Q: Which surface of the target, a thioredoxin family protein, does this nanobody cover?
The target sequence: MNVGIVFFGASWCRPCKAAWPLTQRMAEEFGVALDYVDVEYGDNRANDVTAIPTVRAYDEHGDMVAEIRGNVSQGQLDAFFGELS
The starting nanobody: QVQLQESGGGLVQPGGSLRLSCAASGSISDDYNSGWYRQAPGKQREPVAISFNDGSTEYAEPVKGRFTISRDNAQNKVYLQMNSLKPEDTAVYYCWLYQFDRYELSWGQGTQVTVSS

Predicted starting complex, target first:
Amino acid sequence: MNVGIVFFGASWCRPCKAAWPLTQRMAEEFGVALDYVDVEYGDNRANDVTAIPTVRAYDEHGDMVAEIRGNVSQGQLDAFFGELS
Amino acid sequence: QVQLQESGGGLVQPGGSLRLSCAASGSISDDYNSGWYRQAPGKQREPVAISFNDGSTEYAEPVKGRFTISRDNAQNKVYLQMNSLKPEDTAVYYCWLYQFDRYELSWGQGTQVTVSS
């Protein structure tokens, strides 16, 4: 499993606050790297983000291979991480 | 998708004032946060001010007491009143808007503020 996970959010984003710990637990369970990116700060990976929270998986070449946009629920996280096999 | 357009930037002397406007076009829910961030040359962008959907506001420490964010929902506009401007306030200022019911985040194009003698 050669993917990295990025969670895009912001400190004022209530849906992000709910989704972040769920995403952390899933990344830990699956043994994959997880970065938090605050969309208000200058990380260029956030430049095309138009919904938060957004969770993306990138392969070793930097290509996006999975994404959840907006409503990040446990069920969506289950499906998202299931696709990374 | 909401489109955002900033205006009101310019060149001003230290101690001066400017009022930035952010005009939103398109359909907006009543349940949104909006705010401003800025980016100076060679620096990462940083938050400046937030207007929350409950009417409360928050300011970055360097601008507290000098900047005031406000909104006019009837005109779909958000404002940043900037008083007692300093050279360190020189940056491109961007507005943003987040609609909670759609999880939708929109960014403006930026307006330049330059504070110089």
């Amino acid at each position: 499993m050669n993917v990295g996970i990025v969670f895009f959010g912001a400190s004022w984003c209530r849906p992000c606050k709910a989704a972040w710990p769920l995403t952390q637990r899933m990344a830990e369970e699956f043994g994959v790297a997880l970065d938090y990116v605050d969309v208000e700060y200058g990380d260029n990976r956030a430049n095309d983000v138009t919904a938060i929270p957004t969770v993306r998986a990138y392969d070793e070449h930097g290509d996006m291979v999975a994404e959840i946009r907006g409503n990040v629920s446990q069920g969506q996280l289950d499906a998202f991480f299931g696709e990374l096999s | 998708q909401v489109q955002l357009q900033e205006s009101g930037g310019g060149l001003v002397q230290p101690g001066g004032s400017l009022r930035l406007s952010c005009a939103a076009s398109g359909s907006i829910s009543d349940d949104y946060n909006s705010g401003w961030y800025r980016q100076a040359p060679g620096k990462q962008r940083e938050p400046v001010a937030i207007s929350f959907n409950d009417g409360s506001t928050e300011y970055a420490e360097p601008v507290k007491g000098r900047f005031t964010i406000s909104r006019d929902n009837a005109q779909n506009k958000v404002y940043l009143q900037m008083n007692s401007l300093k050279p360190e306030d020189t940056a491109v200022y961007y507005c943003w808007l987040y609609q909670f019911d759609r999880y939708e985040l929109s960014w403006g194009q930026g307006t330049q503020v330059t504070v110089s003698s």

A: Mostly loops: target Trp12 and Cys13, Val39 to Gly42, Val49 to Ile52, and Gly70 and Asn71, plus Arg14 and Pro15 on a helix. The binder meets them chiefly with CDR3 and its framework. Numbering runs sequentially along each chain, with no antibody scheme. All structures and binding effects here are computed, and none is measured.

Q: Each variant makes swaps in the parent sequence, the best binder so far. In CDR3, Phe100 rests on target Arg14, while Leu105 touches target Val39 and Ile52 and pairs backbones with Thr50. Is a colleague right to expect weaker binding from Phe100Trp with Leu105Thr?

A: Yes, it is predicted to be far weaker, with no reliable pose. Tryptophan's bulk or threonine's short, polar side chain could be responsible.

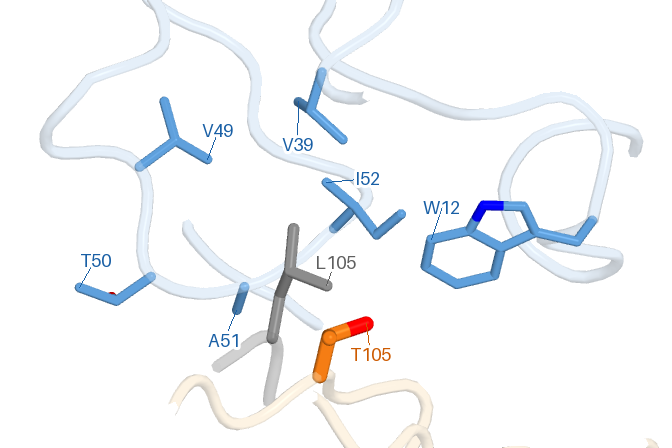
Leu105Thr near target Val39, Thr50 and Ile52, with the old side chain gray, the new one orange and target residues blue. Only one of the repeated predictions is pictured each time, with dashes for its possible hydrogen bonds; the text follows the consensus of the predictions, so the two can differ.

Q: Is Phe100Gln alone, at that Arg14 contact, worth pursuing?

A: Yes, it is predicted to bind better and becomes the parent sequence. Gln100 still lies against target Arg14 and adds a hydrogen bond to its backbone. In CDR1, Asp31 gains a salt bridge to Arg14, and Asn33 bonds to target Trp12's backbone. A flexible amide probably suits this polar edge better than a phenyl ring.

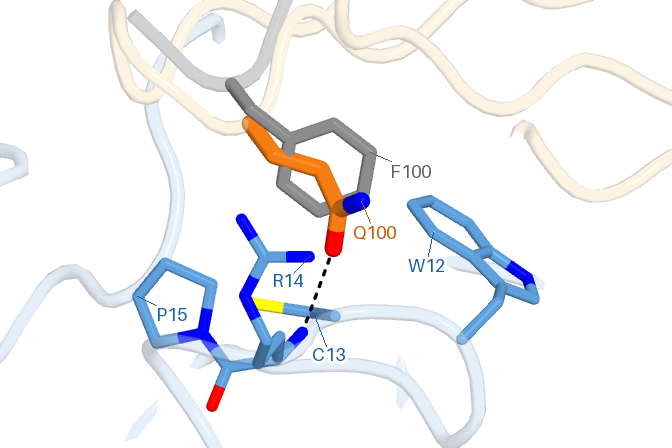
Phe100Gln beside target Arg14 and Pro15.

Q: Phe52 in CDR2 touches target Trp12, as Leu105 now does. Is Phe52Tyr with Leu105Arg expected to increase affinity?

A: No real change is expected, so the parent stays. Tyr52 keeps the Trp12 contact. Arg105 keeps the backbone pairing, lies along target Val39, Thr50 and Ile52, and bonds to Val49's backbone. Its long hydrocarbon stem may stand in for leucine.

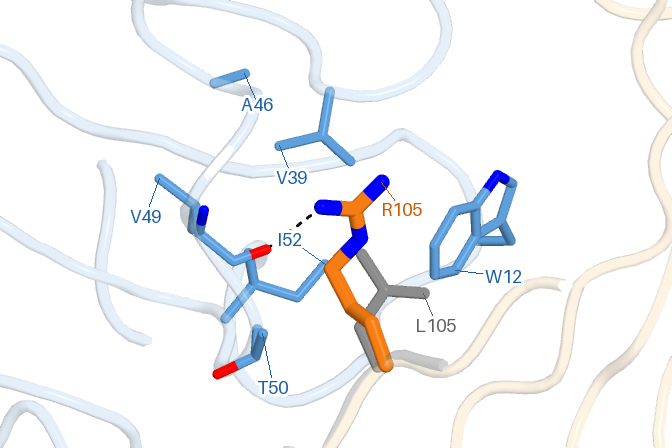
Leu105Arg among target Val39, Val49, Thr50 and Ile52.

Q: Gln100 bonds to target Arg14. Tyr103 in CDR3 covers target Pro15, Gly70 and Asn71 and pairs backbones with Ile52. Briefly, what should Gln100Met with Tyr103His do?

A: It is expected to diminish binding greatly. Met100 touches Arg14 and Pro15 but loses the hydrogen bond, while His103 keeps tyrosine's contacts. The missing amide or the smaller, more polar ring may explain it.

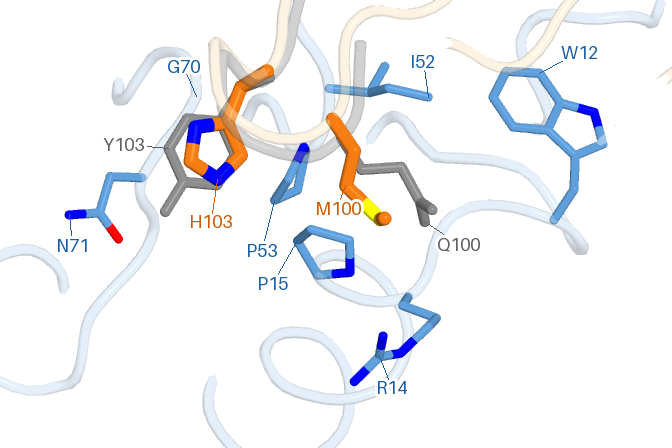
Tyr103His and Gln100Met near target Arg14, Pro15 and Asn71.

Q: Tyr98 in CDR3 contacts target Trp12, Cys13, Pro15 and Ile52, and bonds to Ile52's backbone. Which way does binding move with Tyr98Ala plus Tyr103Phe, at the ring over Pro15?

A: Sharply downward, in the prediction. Phe103 keeps its contacts, but Ala98 reaches only Trp12. Losing both the ring and the hydrogen bond at 98 is the likelier cause.

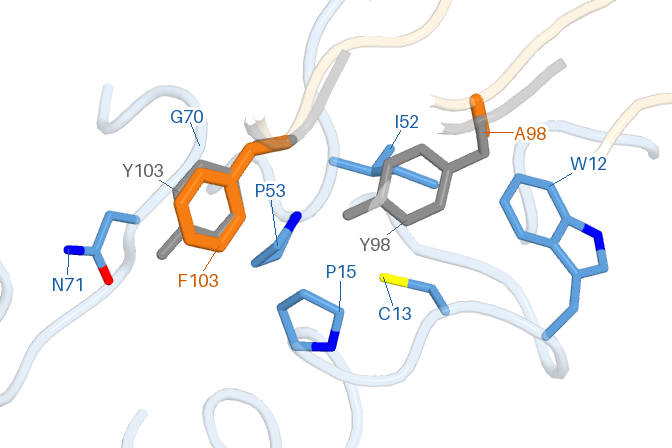
Tyr103Phe and Tyr98Ala near target Trp12, Pro15 and Ile52.

Q: Asp31 forms the salt bridge with target Arg14. Does Asp31Glu weaken binding, as my colleague thinks?

A: No, predicted binding is comparable, and the parent stays. Glu31 makes no lasting target contact, and the hydrogen bonds from Asn33 and Gln100 also go. These polar links seem dispensable, or are offset by new framework contacts.

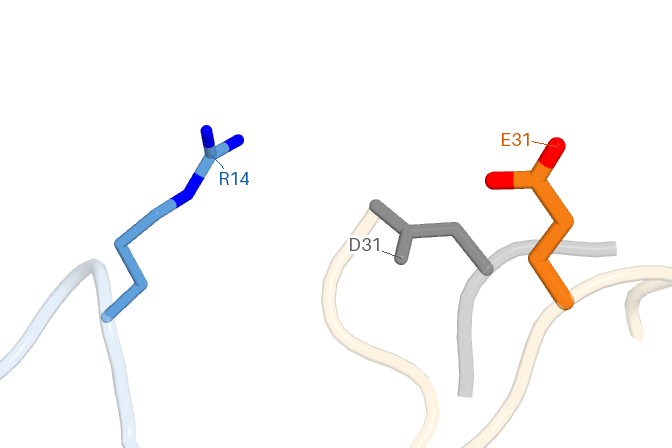
Asp31Glu near target Arg14.

Q: Is Tyr98Thr with Tyr103Phe worth pursuing, changing both rings that flank target Pro15 and Ile52?

A: No, it is predicted to bind far worse, and no trustworthy pose emerges. Threonine has a hydroxyl, but is probably too short to place it where tyrosine does.

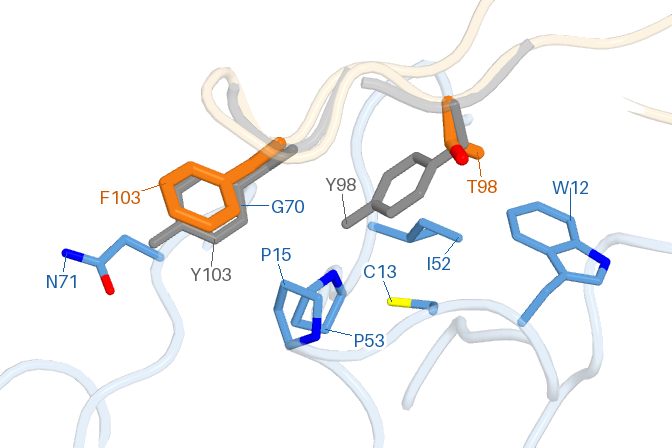
Tyr103Phe and Tyr98Thr, laid onto the parent's pose, near target Trp12, Pro15 and Ile52.

Q: Should affinity rise with Asp31Tyr and Tyr98Leu, replacing the partners of target Arg14 and Ile52 respectively?

A: No, a large decrease is expected, with the binder's placement uncertain. Leucine lacks tyrosine's flat face and hydroxyl, a plausible cause, though Tyr31 may contribute.

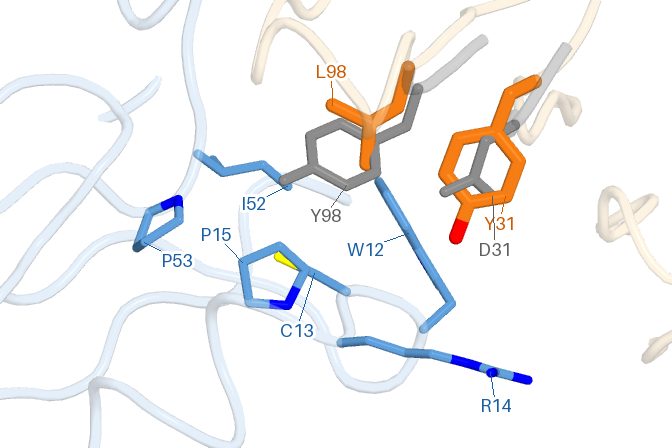
Tyr98Leu and Asp31Tyr near target Trp12, Arg14 and Ile52.

Q: Asp31 pairs with target Arg14, and Leu105 touches target Trp12 and Val39. In short, what is expected of Asp31Glu with Leu105Glu?

A: Much weaker predicted binding, without a dependable pose. Asp31Glu alone is neutral, which points to Glu105. A carboxylate probably fits poorly beside nonpolar side chains and the target's Glu40.

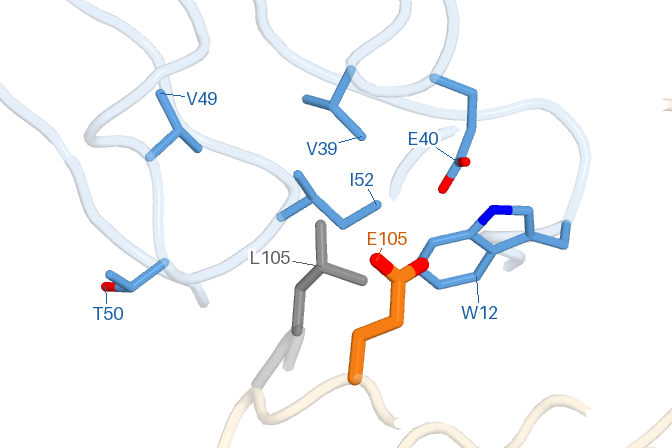
Leu105Glu near target Trp12, Val39 and Glu40.

Q: Asn33 bonds to the backbone of target Trp12, which Leu105 also touches. In which direction do Asn33Leu and Leu105Ile take binding?

A: Upward, by prediction, and both swaps enter the parent sequence. Leu33 lies against Trp12, and Ile105 contacts target Trp12, Thr50 and Ala51 while keeping the backbone pairing. Asp31 and Gln100 lose hold of Arg14, so better nonpolar packing seems to outweigh those links. Neither swap can take sole credit.

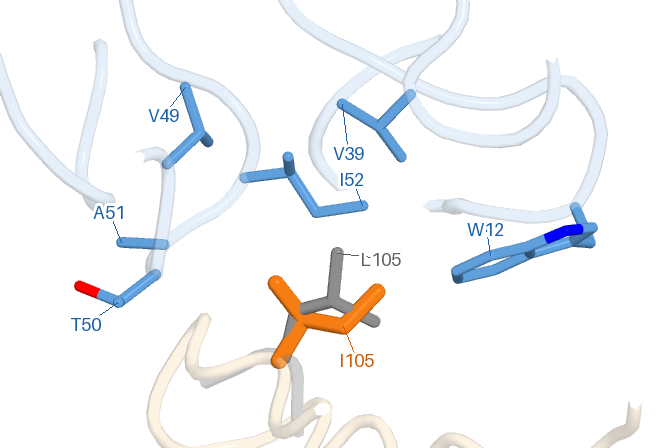
Leu105Ile beside target Trp12, Thr50 and Ala51.

Q: Tyr103 covers target Pro15, Gly70 and Asn71, and Ile105 sits on target Trp12, Thr50 and Ala51. Is my colleague right that Tyr103Trp with Ile105Thr binds more poorly?

A: Yes, far more poorly in the model. Trp103 retains the same partners. Thr105 adds a bond to Thr50's backbone and touches Ile52, but leaves Trp12 and Ala51. Lost nonpolar cover may matter, as may the larger ring.

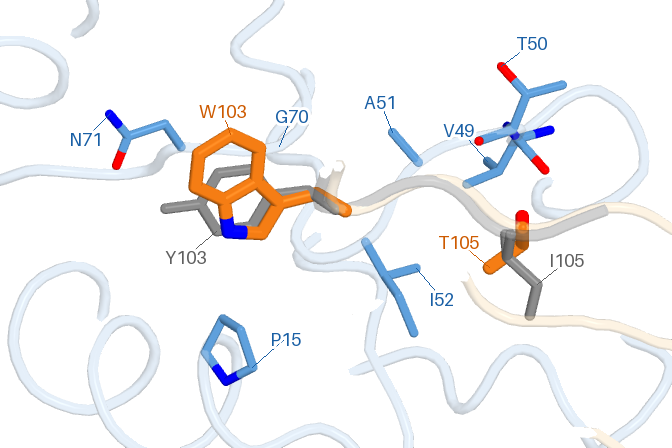
Tyr103Trp and Ile105Thr near target Pro15, Thr50 and Ile52.

Q: Tyr98 bonds to target Ile52, and both it and Ile105 touch target Trp12. Is Tyr98Ile with Ile105Ser worth pursuing?

A: No, predicted binding is far worse, and the model settles on no clear pose. Both swaps shrink side chains around Trp12, which probably leaves it poorly covered.

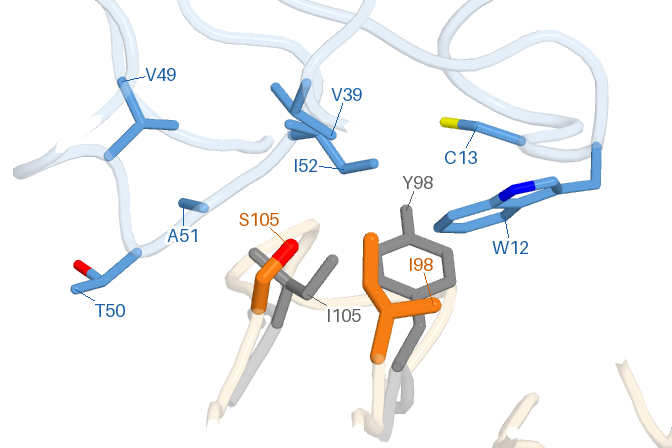
Ile105Ser and Tyr98Ile, laid onto the parent's pose, near target Trp12, Thr50 and Ile52.

Q: Trp96 in CDR3 leans on target Trp12, and Tyr103 on target Pro15. Is Trp96Leu with Tyr103Phe expected to raise affinity?

A: Yes, an increase is expected, and this becomes the parent sequence. Both new residues keep their predecessors' contacts. Framework Tyr37 now hydrogen-bonds to target Trp12 and Glu40, perhaps because the smaller Leu96 makes room, although binder Ile50 and Ile105 come off Trp12.

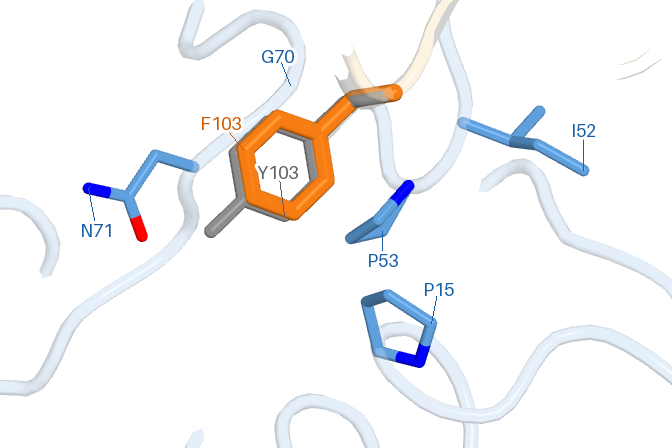
Tyr103Phe beside target Pro15, Gly70 and Asn71.

Q: Phe52 touches target Trp12, and Phe103 covers target Pro15. Briefly, what is the effect of Phe52Tyr with Phe103Tyr?

A: Essentially none is expected, and the parent stays. Tyr52 only grazes Trp12, while Tyr103 matches phenylalanine's contacts. The hydroxyl at 103 seems unimportant, hinting that the preceding gain owes more to Leu96.

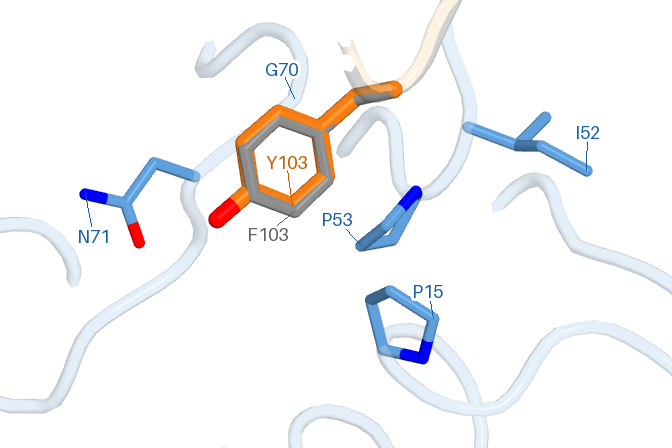
Phe103Tyr beside target Pro15, Gly70 and Asn71.

Q: Asp31 now has no stable target partner, while Tyr98 holds target Trp12 and Ile52. Which way does binding go with Asp31Tyr and Tyr98Ile?

A: Steeply downward, as modelled. Tyr31 finds no partner either. Ile98 keeps Trp12 but loses Ile52, and Phe103 slips off target Gly70 and Asn71, despite a new salt bridge from binder Glu104 to target Arg69. Tyr98 may therefore help seat the whole loop.

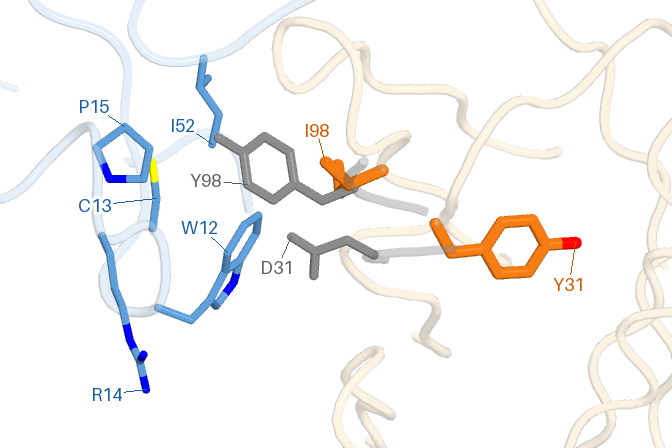
Tyr98Ile and Asp31Tyr near target Trp12, Arg14 and Ile52.

Q: Phe103 covers target Pro15, and Ile105 lies along target Thr50, Ala51 and Ile52. Does Phe103Tyr with Ile105Leu bind more poorly, as my colleague suspects?

A: No, the prediction is comparable, so the parent stands. Tyr103 keeps the contacts, and Leu105 shifts to target Val39 while still pairing backbones with Thr50. Either branched hydrocarbon appears to serve.

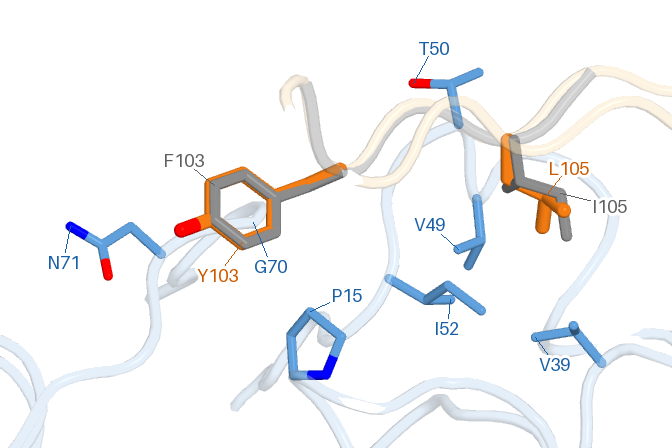
Phe103Tyr and Ile105Leu near target Pro15, Val39 and Thr50.

Q: Leu96 and Tyr98 both touch target Trp12, and Tyr98 also bonds to Ile52. Is Leu96Val with Tyr98Asp worth pursuing?

A: No, it is predicted to bind far worse. Val96 no longer stays on the target, and Asp98 keeps only Trp12. Both are probably too short, and aspartate brings charge to a largely nonpolar site.

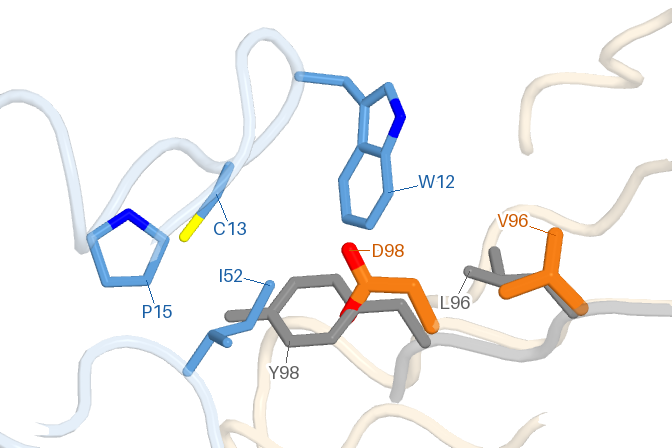
Tyr98Asp and Leu96Val near target Trp12 and Ile52.

Q: Leu33 rests on target Trp12, and Phe103 on target Pro15, Gly70 and Asn71. Should Leu33Lys with Phe103Gly increase affinity?

A: No, a decrease is expected. Lys33 still touches Trp12, but Gly103 retains only its backbone pairing with target Ile52. Tyr98's bond to Ile52 and Tyr37's to Trp12 disappear. The missing ring is a likely cause, though lysine's charge may contribute.

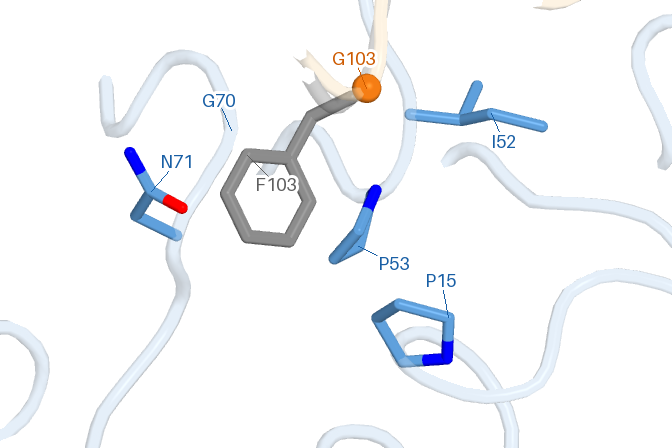
Phe103Gly near target Pro15, Ile52, Gly70 and Asn71.

Q: Which design is best overall?

A: The one carrying Asn33Leu, Trp96Leu, Phe100Gln, Tyr103Phe and Leu105Ile. It is predicted to bind far better than the starting nanobody, with a confidently modelled interface.
Its sequence: QVQLQESGGGLVQPGGSLRLSCAASGSISDDYLSGWYRQAPGKQREPVAISFNDGSTEYAEPVKGRFTISRDNAQNKVYLQMNSLKPEDTAVYYCLLYQQDRFEISWGQGTQVTVSS

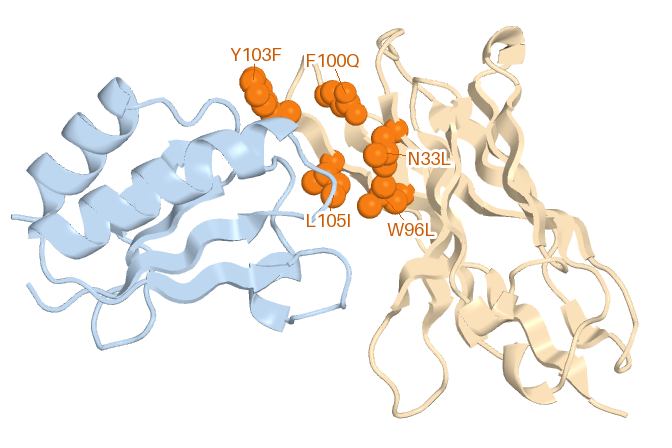
The whole final complex, with the target pale blue, the binder pale orange and side chains that differ from the start as orange spheres.

Q: What does this target want from a binder?

A: The predictions favor nonpolar cover for target Trp12, from binder Leu33, Phe52, Leu96 and Tyr98. Tyr98 also bonds to target Ile52's backbone, and every variant replacing it fares far worse, though each carries a second swap.

Binder positions 103 and 105 pair backbones with target Ile52 and Thr50. The predictions favor phenylalanine or tyrosine at 103, over target Pro15, and isoleucine or leucine at 105, where arginine is also tolerated. Glutamine is preferred to phenylalanine at 100, beside target Arg14, while a salt bridge from 31 appears optional. Framework Tyr37, Gln44, Arg45, Pro47 and Trp107 hold the target's loop from Val39 to Gly42.

The predictions argue against replacing Tyr98, removing the ring at 103, or putting short polar or acidic side chains at 105.